The target is coproporphyrinogen III oxidase from Enterococcus moraviensis.

Target sequence: MNQLFPLEKNNEMKGIYLALEHEFALFKSEKEIVFNKESRKSMIRIDDYFIIYTMDTLMWIPSYWENLEQKKMGINYYGTTLFNEEGTKKLLQLIVSWQQVFNNSPEKFDLSTEFIAEDGVFYKEKVEKKVLLSKLNNLENLCREALEQEMLLVHFGV

Starting binder sequence: MSPKEGLFEFRLDKAKRVDPEIPEARLRELFEAAVKYADDPDFDRKIRAELAGFSPPLQRSLFKLLMSVQSYYRALRR

This is the structural model for those sequences.
């Protein structure tokens, strides 16, 4: 019944709609943090669905929101999050752990992420294992570089 | 570049990745609306009204981006 509408448009719209992303980058200090189109080109990107799915675990990580004046926990979903050495070490451990979890997944799978109240259903994100693990590996490497170079790891929200 | 213009430029690039077919002028109107209503307790309702012409999946993505514009703008004013 009612087969007139496609089940999901996500796959049919891959070239038109890109998933929301979070950006991560390194800066030597708070004063050198730059938000512009050019700096965004070099940042590593993590899909929003991963951030949403793992959010409770991200809230375990000590951080600073917007600036280094007040210590917080977790990520600032809509704004800027700064991670010092302590936070970066814990984030690194967490990201490696999530890679181990997703190593167990099929090559393609659905991940239930957000509850869509107006539809009464959970949004199902279609995930490709290799793509997800590649992006998590990029974030792992960025964390390691931050620690090696004694730089701030900075997250830019959606 | 002004702090507001830098904010719009960064977010404009992200919005184009969500849907490159949205005219840049329309995106800037939406960003200006998010700034205009940044401290308005009816922010959610007013922004959702601005988005009513888009498809529901696009409305959800754009709403999140406009929440981000609100958040960064409020942070910049401090």
């Amino acid at each position: 019944m009612n087969q007139l509408f496609p089940l999901e448009k996500n796959n049919e719209m891959k070239g038109i709609y890109l998933a929301l992303e979070h950006e991560f980058a390194l800066f030597k200090s708070e004063k050198e943090i730059v938000f512009n189109k050019e700096s965004r080109k070099s940042m590593i990107r993590i899909d929003d669905y991963f951030i949403i799915y793992t959010m409770d675990t991200l809230m375990w990580i000590p951080s600073y929101w917007e600036n280094l004046e007040q210590k917080k926990m977790g990520i600032n979903y809509y704004g800027t999050t700064l991670f010092n050495e302590e936070g970066t070490k814990k984030l690194l451990q967490l990201i490696v752990s999530w890679q181990q979890v997703f190593n167990n997944s099929p090559e393609k799978f659905d991940l239930s992420t957000e509850f869509i109240a107006e539809d009464g259903v959970f949004y199902k994100e279609k995930v490709e294992k290799k793509v997800l693990l590649s992006k998590l590996n990029n974030l792992e490497n960025l964390c390691r570089e931050a620690l090696e170079q004694e730089m701030l790891l900075v997250h830019f929200g959606v | 570049m002004s702090p507001k213009e830098g904010l719009f430029e960064f977010r404009l690039d992200k919005a184009k990745r969500v849907d490159p077919e949205i005219p840049e002028a329309r995106l800037r109107e939406l960003f200006e609306a998010a700034v205009k209503y940044a401290d308005d307790p009816d922010f959610d309702r007013k922004i959702r009204a601005e988005l009513a012409g888009f498809s529901p999946p696009l409305q959800r993505s754009l709403f999140k981006l406009l929440m981000s514009v609100q958040s960064y703008y409020r942070a910049l004013r401090r």

Every structure and outcome here is a computer prediction, and none was measured in a lab.

## Variant 1

Computationally, the binder carrying Glu9 to Trp and Leu58 to Tyr bound less well than the running best, the starting design. On binder helix 1, Glu9 had rested against target Lys37, whereas Trp found no steady partner. On helix 4, Tyr58 traded target Tyr17 for Phe5 and Leu18. The pose shifted, perhaps to accommodate the larger rings.

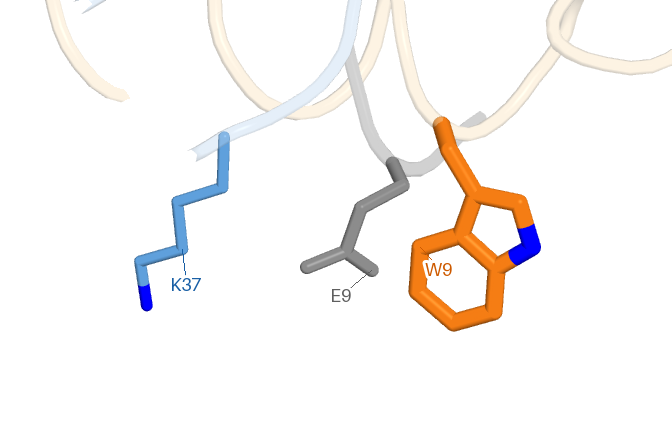
Glu9 to Trp beside target Lys37, with the old side chain gray, the new one orange and target residues blue. Dashes in these pictures mark polar contacts in a single prediction; the text counts only contacts that most of the models share.

## Variant 2

Lys14 to Glu with Ser71 to Leu was a probable large impairment. Lys14, on binder helix 1, had formed a salt bridge with target Glu23 and hydrogen-bonded to the backbone of Glu21, Gly157 and Val158. Glu lost those bonds and faced Glu23 with a like charge, which a new bridge to target Arg40 apparently could not offset. Leu71, on helix 4, still touched target Tyr78.

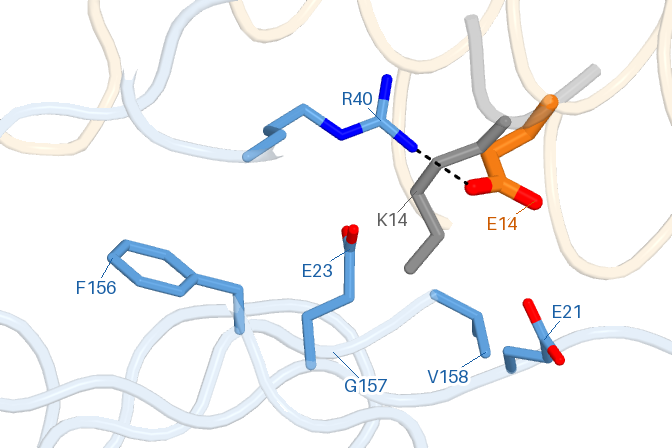
Lys14 to Glu among target Glu21, Glu23, Arg40, Gly157 and Val158.

## Variant 3

The pair Arg60 to Val and Leu65 to Phe was predicted to reduce affinity. Both sit on binder helix 4. The short Val hardly reached target Ile116, where Arg had packed, and Phe lost the contact Leu had made with target Leu20. The pose moved, suggesting that hydrophobic character was no substitute for suitable length and shape.

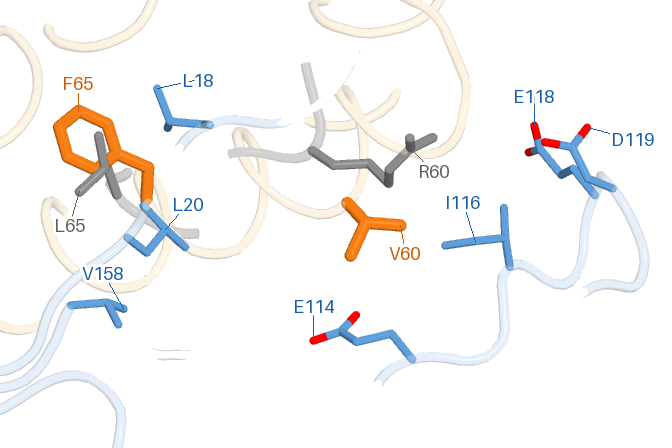
Arg60 to Val and Leu65 to Phe near target Leu20, Glu114 and Ile116.

## Variant 4

With Ser71 to Arg and Tyr72 to Val, modelled binding compared unfavorably with the running best. Arg71 kept the contact with target Tyr78. Next along helix 4, binder Tyr72 had hydrogen-bonded to the backbone of target Gly79 and Gly157. Val has no polar group to do that and only grazed Tyr78, making it the likelier culprit.

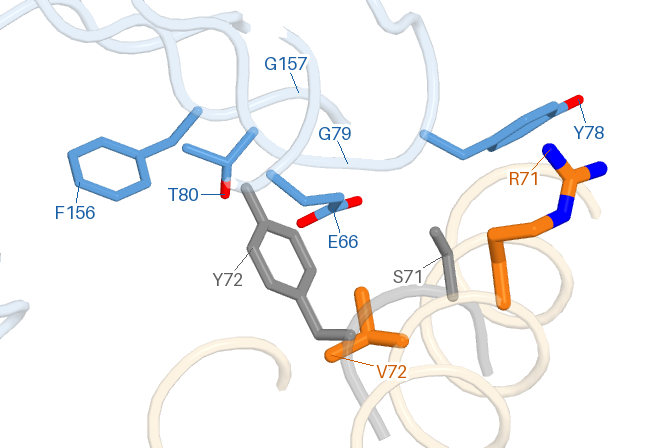
Tyr72 to Val and Ser71 to Arg near target Tyr78, Gly79 and Gly157.

## Variant 5

Met67 to Trp plus Ser68 to Met came out as a probable severe impairment. On binder helix 4, Met67 had leaned on target Tyr78 while Ser68 hydrogen-bonded to its backbone. The variant could not be placed reliably on the target, so crowding from two larger neighbors is only a guess.

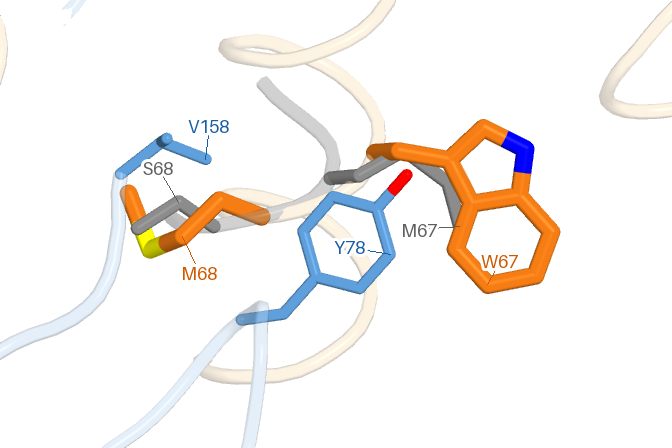
Ser68 to Met and Met67 to Trp beside target Tyr78 and Val158.

## Variant 6

The combination of Lys14 to Tyr and Ser71 to Arg was classed as strongly affinity-reducing in the prediction. Binder Tyr14 bonded to the backbone of target Ala19, Leu20 and Glu21, abandoning Glu23, Gly157 and Val158, and the pose shifted. Arg71 again touched target Tyr78. That edit had also appeared in the milder setback of variant 4, which casts suspicion on removing the lysine.

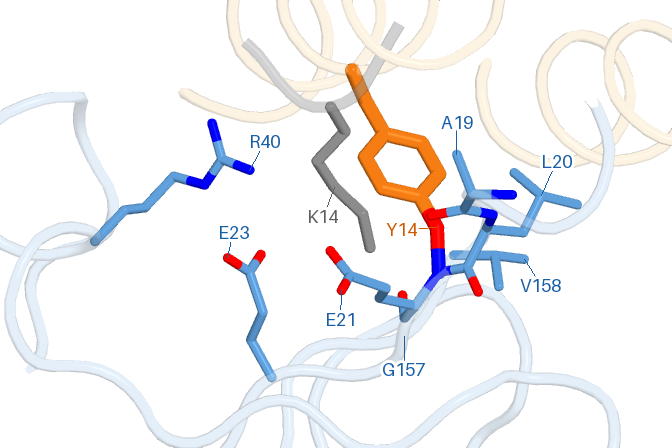
Lys14 to Tyr near target Ala19, Leu20, Glu21 and Glu23.

## Variant 7

The binder carrying Ser61 to Ala and Tyr72 to Arg was computed to bind worse than the running best. Ala61, on helix 4, retained little of the contact with target Leu20. Arg72 formed a salt bridge with target Glu66 but gave up the backbone bonds to Gly79 and Gly157. The pose changed, and the new charge pair seemingly did not repay those losses.

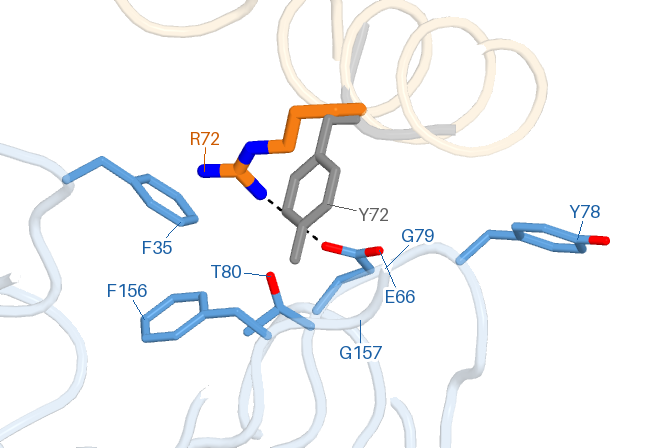
Tyr72 to Arg near target Glu66, Gly79 and Gly157.

## Variant 8

Arg11 to Met with Glu21 to Gly was a probable improvement, and both edits were carried forward. On binder helix 1, Arg11 had bonded to the backbone of target Gly157 and Val158, while Met had no lasting contact. Binder position 21, in a loop, had no steady partner before or after. Elsewhere, binder Arg60 gained a salt bridge to target Asp119, but Lys14 lost its bridge to target Glu23. These contacts do not clearly explain the gain.

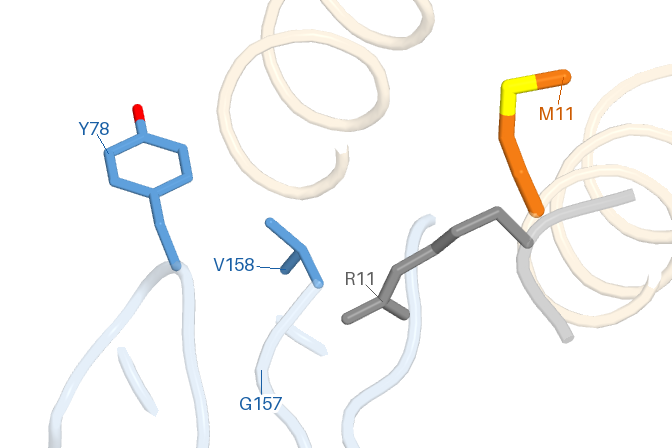
Arg11 to Met near target Tyr78, Gly157 and Val158.

## Variant 9

Pro57 to Lys together with Lys64 to Asp was predicted to lower affinity. Lys64, on binder helix 4, had packed against target Tyr17, Leu20, Tyr77 and Tyr78 and formed salt bridges with Asp48 and Glu114. Asp kept contact with Tyr78 but lost the bridges and put a negative charge near Asp48, a likely penalty. Lys57 also dropped the proline's contact with target Ile16.

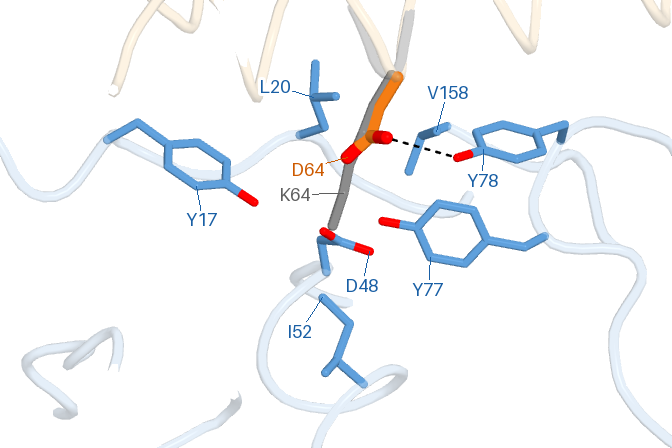
Lys64 to Asp among target Leu20, Asp48, Tyr77 and Tyr78.

## Variant 10

Computationally, Leu58 to Ile with Lys64 to Ala fared worse than the running best. Binder Ile58 only brushed target Leu18, where Leu had packed in the running best. Ala64 lost the salt bridges and most of the packing. Since Ala brings no repelling charge, the lysine's own interactions probably mattered, though neither edit was tested alone.

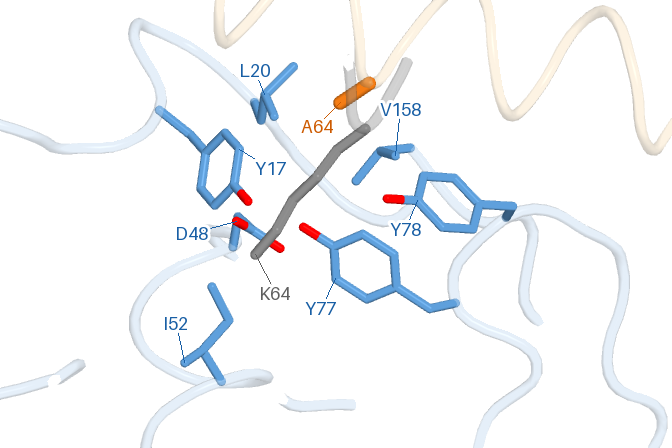
Lys64 to Ala among target Leu20, Asp48, Tyr77 and Tyr78.

## Variant 11

Gly6 to Leu and Lys14 to Leu, both on binder helix 1, amounted to a probable major impairment. No dependable pose emerged. Gly6 had only skimmed target Phe35, while Lys14 had donated hydrogen bonds to the target backbone, which a Leu side chain cannot do. Those bonds offer a plausible common explanation for the large losses with Glu, Tyr and Leu at this position.

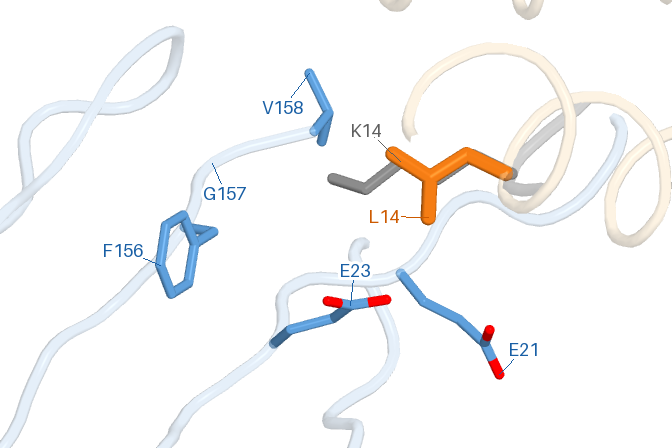
Lys14 to Leu, laid onto the earlier design's pose, near target Glu21, Gly157 and Val158.

## Variant 12

The variant with Leu7 to Ile and Ser68 to Gly was classed as likely to reduce affinity. On binder helix 1, Ile7 preserved the packing on target Phe35. Gly68 lost the serine's hydrogen bonds to the backbone of target Tyr78 and Val158. Binder Ser71 picked up a bond to Tyr78, apparently too little compensation. Glycine may also have loosened the helix.

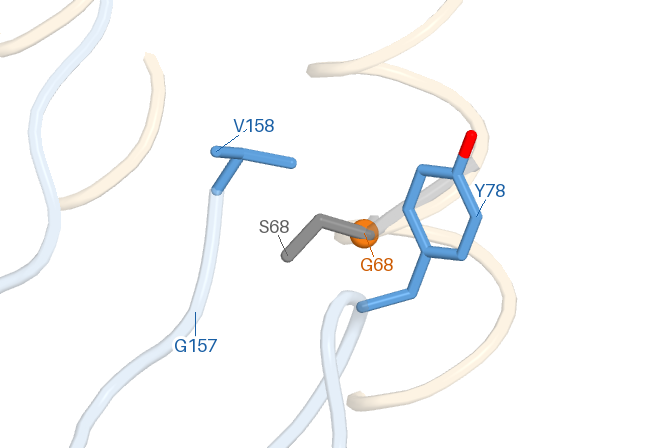
Ser68 to Gly near target Tyr78, Gly157 and Val158.

## Variant 13

In the model, the binder carrying Arg17 to Gly and Tyr72 to Gln bound comparably to the running best, which stayed in place. Gly17, on helix 1, gave up a salt bridge to target Glu21 but also removed a like charge near Arg45. Gln72 still packed on target Phe35 and Gly79 and hydrogen-bonded to Thr80. Unlike Val or Arg, it may have preserved enough of the tyrosine's fit.

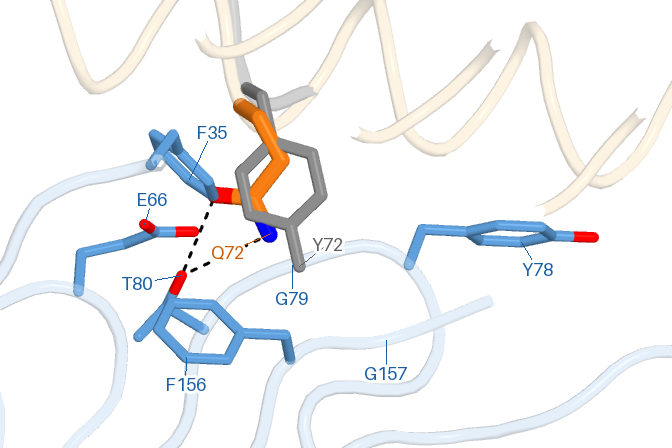
Tyr72 to Gln among target Phe35, Gly79 and Thr80.

## Variant 14

Phe10 to Arg with Leu65 to Ile was a probable wash, and neither was kept. On binder helix 1, Arg10 held on to target Phe35 and exchanged packing on Arg40 and Phe156 for a backbone bond to Gly157, perhaps an even trade. Ile65 maintained the contact with target Leu20.

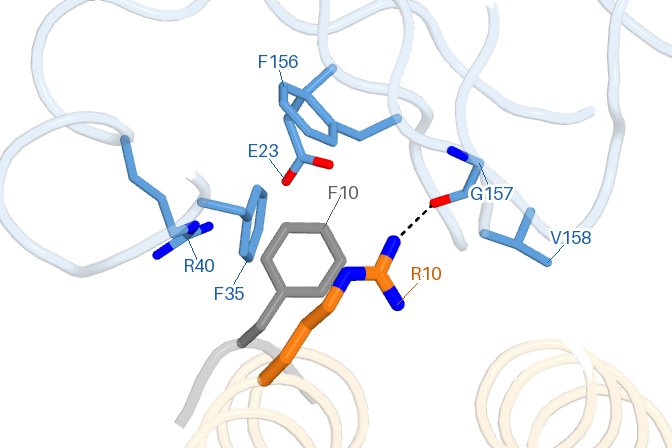
Phe10 to Arg near target Phe35, Arg40, Phe156 and Gly157.

## Variant 15

Leu58 to Gln plus Leu65 to Val was computed to be affinity-reducing. The polar binder Gln58 lost target Leu18, and Val65 scarcely reached Leu20. Alongside the Ile and Phe variants, this suggests that position 65 suited an aliphatic side chain about the size of leucine, although the edit at 58 could share the blame.

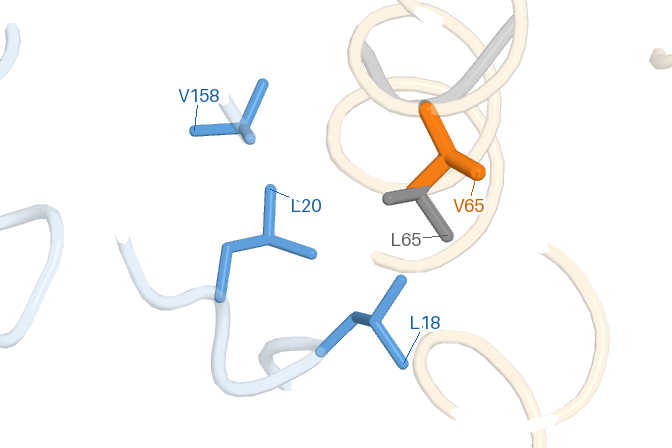
Leu65 to Val near target Leu18, Leu20 and Val158.

## Variant 16

With Ser61 to Lys and Met67 to Lys, predicted binding compared favorably with the running best, and both edits were kept. Like the serine, binder Lys61 bonded to the backbone of target Leu18 and touched Leu20, but its longer chain also packed on Leu18. Lys67 stayed against target Tyr78, and binder Phe10 gained contacts with target Glu23 and Met43. The extra packing may have helped, as might added positive charge near an acidic surface.

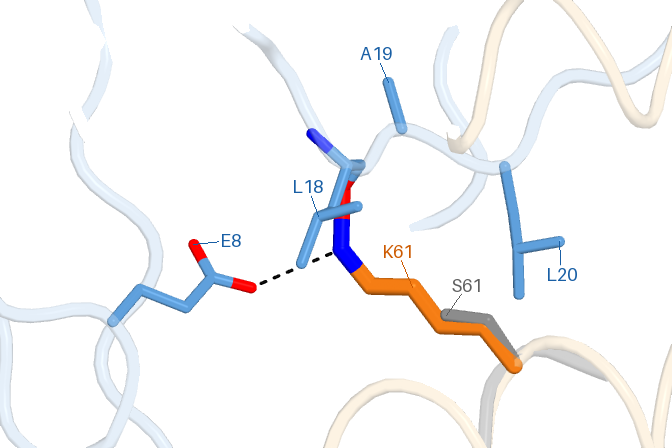
Ser61 to Lys near target Glu8, Leu18, Ala19 and Leu20.

## Variant 17

Lys61 to Ser with Ser68 to Gly was a probable impairment. Binder Ser61 touched target Leu20 but lost Leu18, while Gly68 again forfeited the backbone bond to target Tyr78. The pose shifted, and binder Phe10 lost its recent gains. Because Gly68 had already featured in a setback, this did not isolate the value of Lys61.

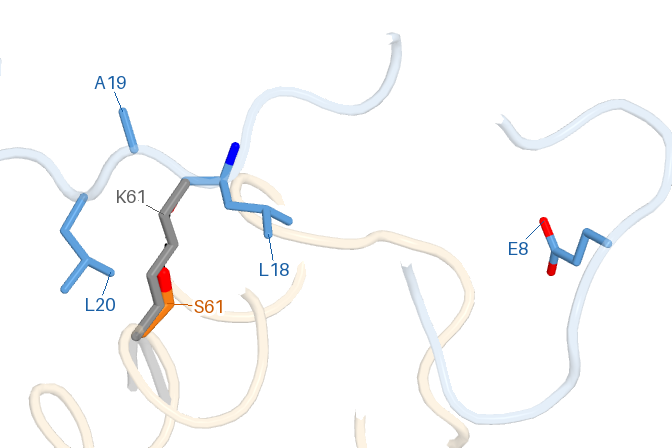
Lys61 to Ser near target Glu8, Leu18, Ala19 and Leu20.

## Variant 18

The pair Gly6 to Asp and Arg77 to Gln was predicted to enhance affinity and became the running best. Where Gly had made only glancing contact, binder Asp6 packed on target Phe35 and hydrogen-bonded to the backbone of Phe35 and Asn36. Binder Asp13 also switched its salt bridge from target Arg40 to Arg45. Position 77, on helix 4, had no steady contact either way, so Asp6 is the likelier, though unproven, source of the gain.

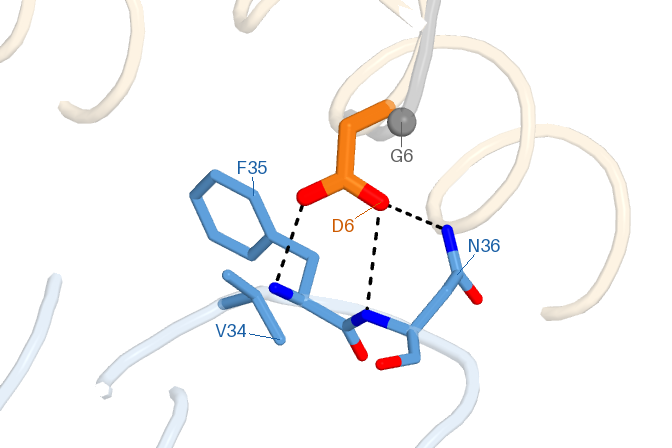
Gly6 to Asp beside target Val34, Phe35 and Asn36.

## What the predictions favor

Variant 18 was the best overall, with a confidently modelled interface and far better predicted binding than the start. It carried Gly6 to Asp, Arg11 to Met, Glu21 to Gly, Ser61 to Lys, Met67 to Lys and Arg77 to Gln.

Final binder sequence: MSPKEDLFEFMLDKAKRVDPGIPEARLRELFEAAVKYADDPDFDRKIRAELAGFSPPLQRKLFKLLKSVQSYYRALQR

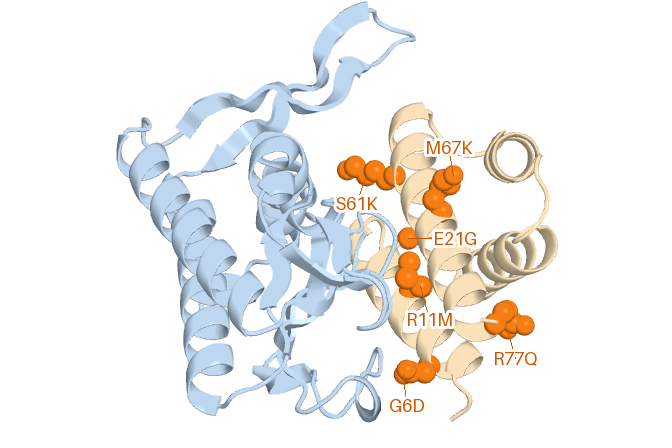
The final complex, with the target pale blue, the binder pale orange and side chains that differ from the start as orange spheres.

Edits came in pairs, so individual preferences remain inferences. The predictions most clearly favor two binder lysines: Lys14 on helix 1, reaching target Glu23 and the backbone of Glu21, Gly157 and Val158, and Lys64 on helix 4, lying along target Leu20, Tyr77 and Tyr78 and pairing with Asp48 and Glu114.

Around them, the models favor binder Ser68 for bonding to the target backbone, Leu at 58, and Leu or Ile at 65 against target Leu20. They also favor Asp6 by the target's Phe35 loop and long lysines at 61 and 67. Binder position 10 appeared to accept Phe or Arg, and position 72 Tyr or Gln, all of which touched target Phe35.

The predictions argue against replacing Lys14 or Lys64, especially with acids that would face the target's own. They also disfavor adding bulk at 67 and 68 together, Gly at 68, Phe or Val at 65, and Val or Arg at 72.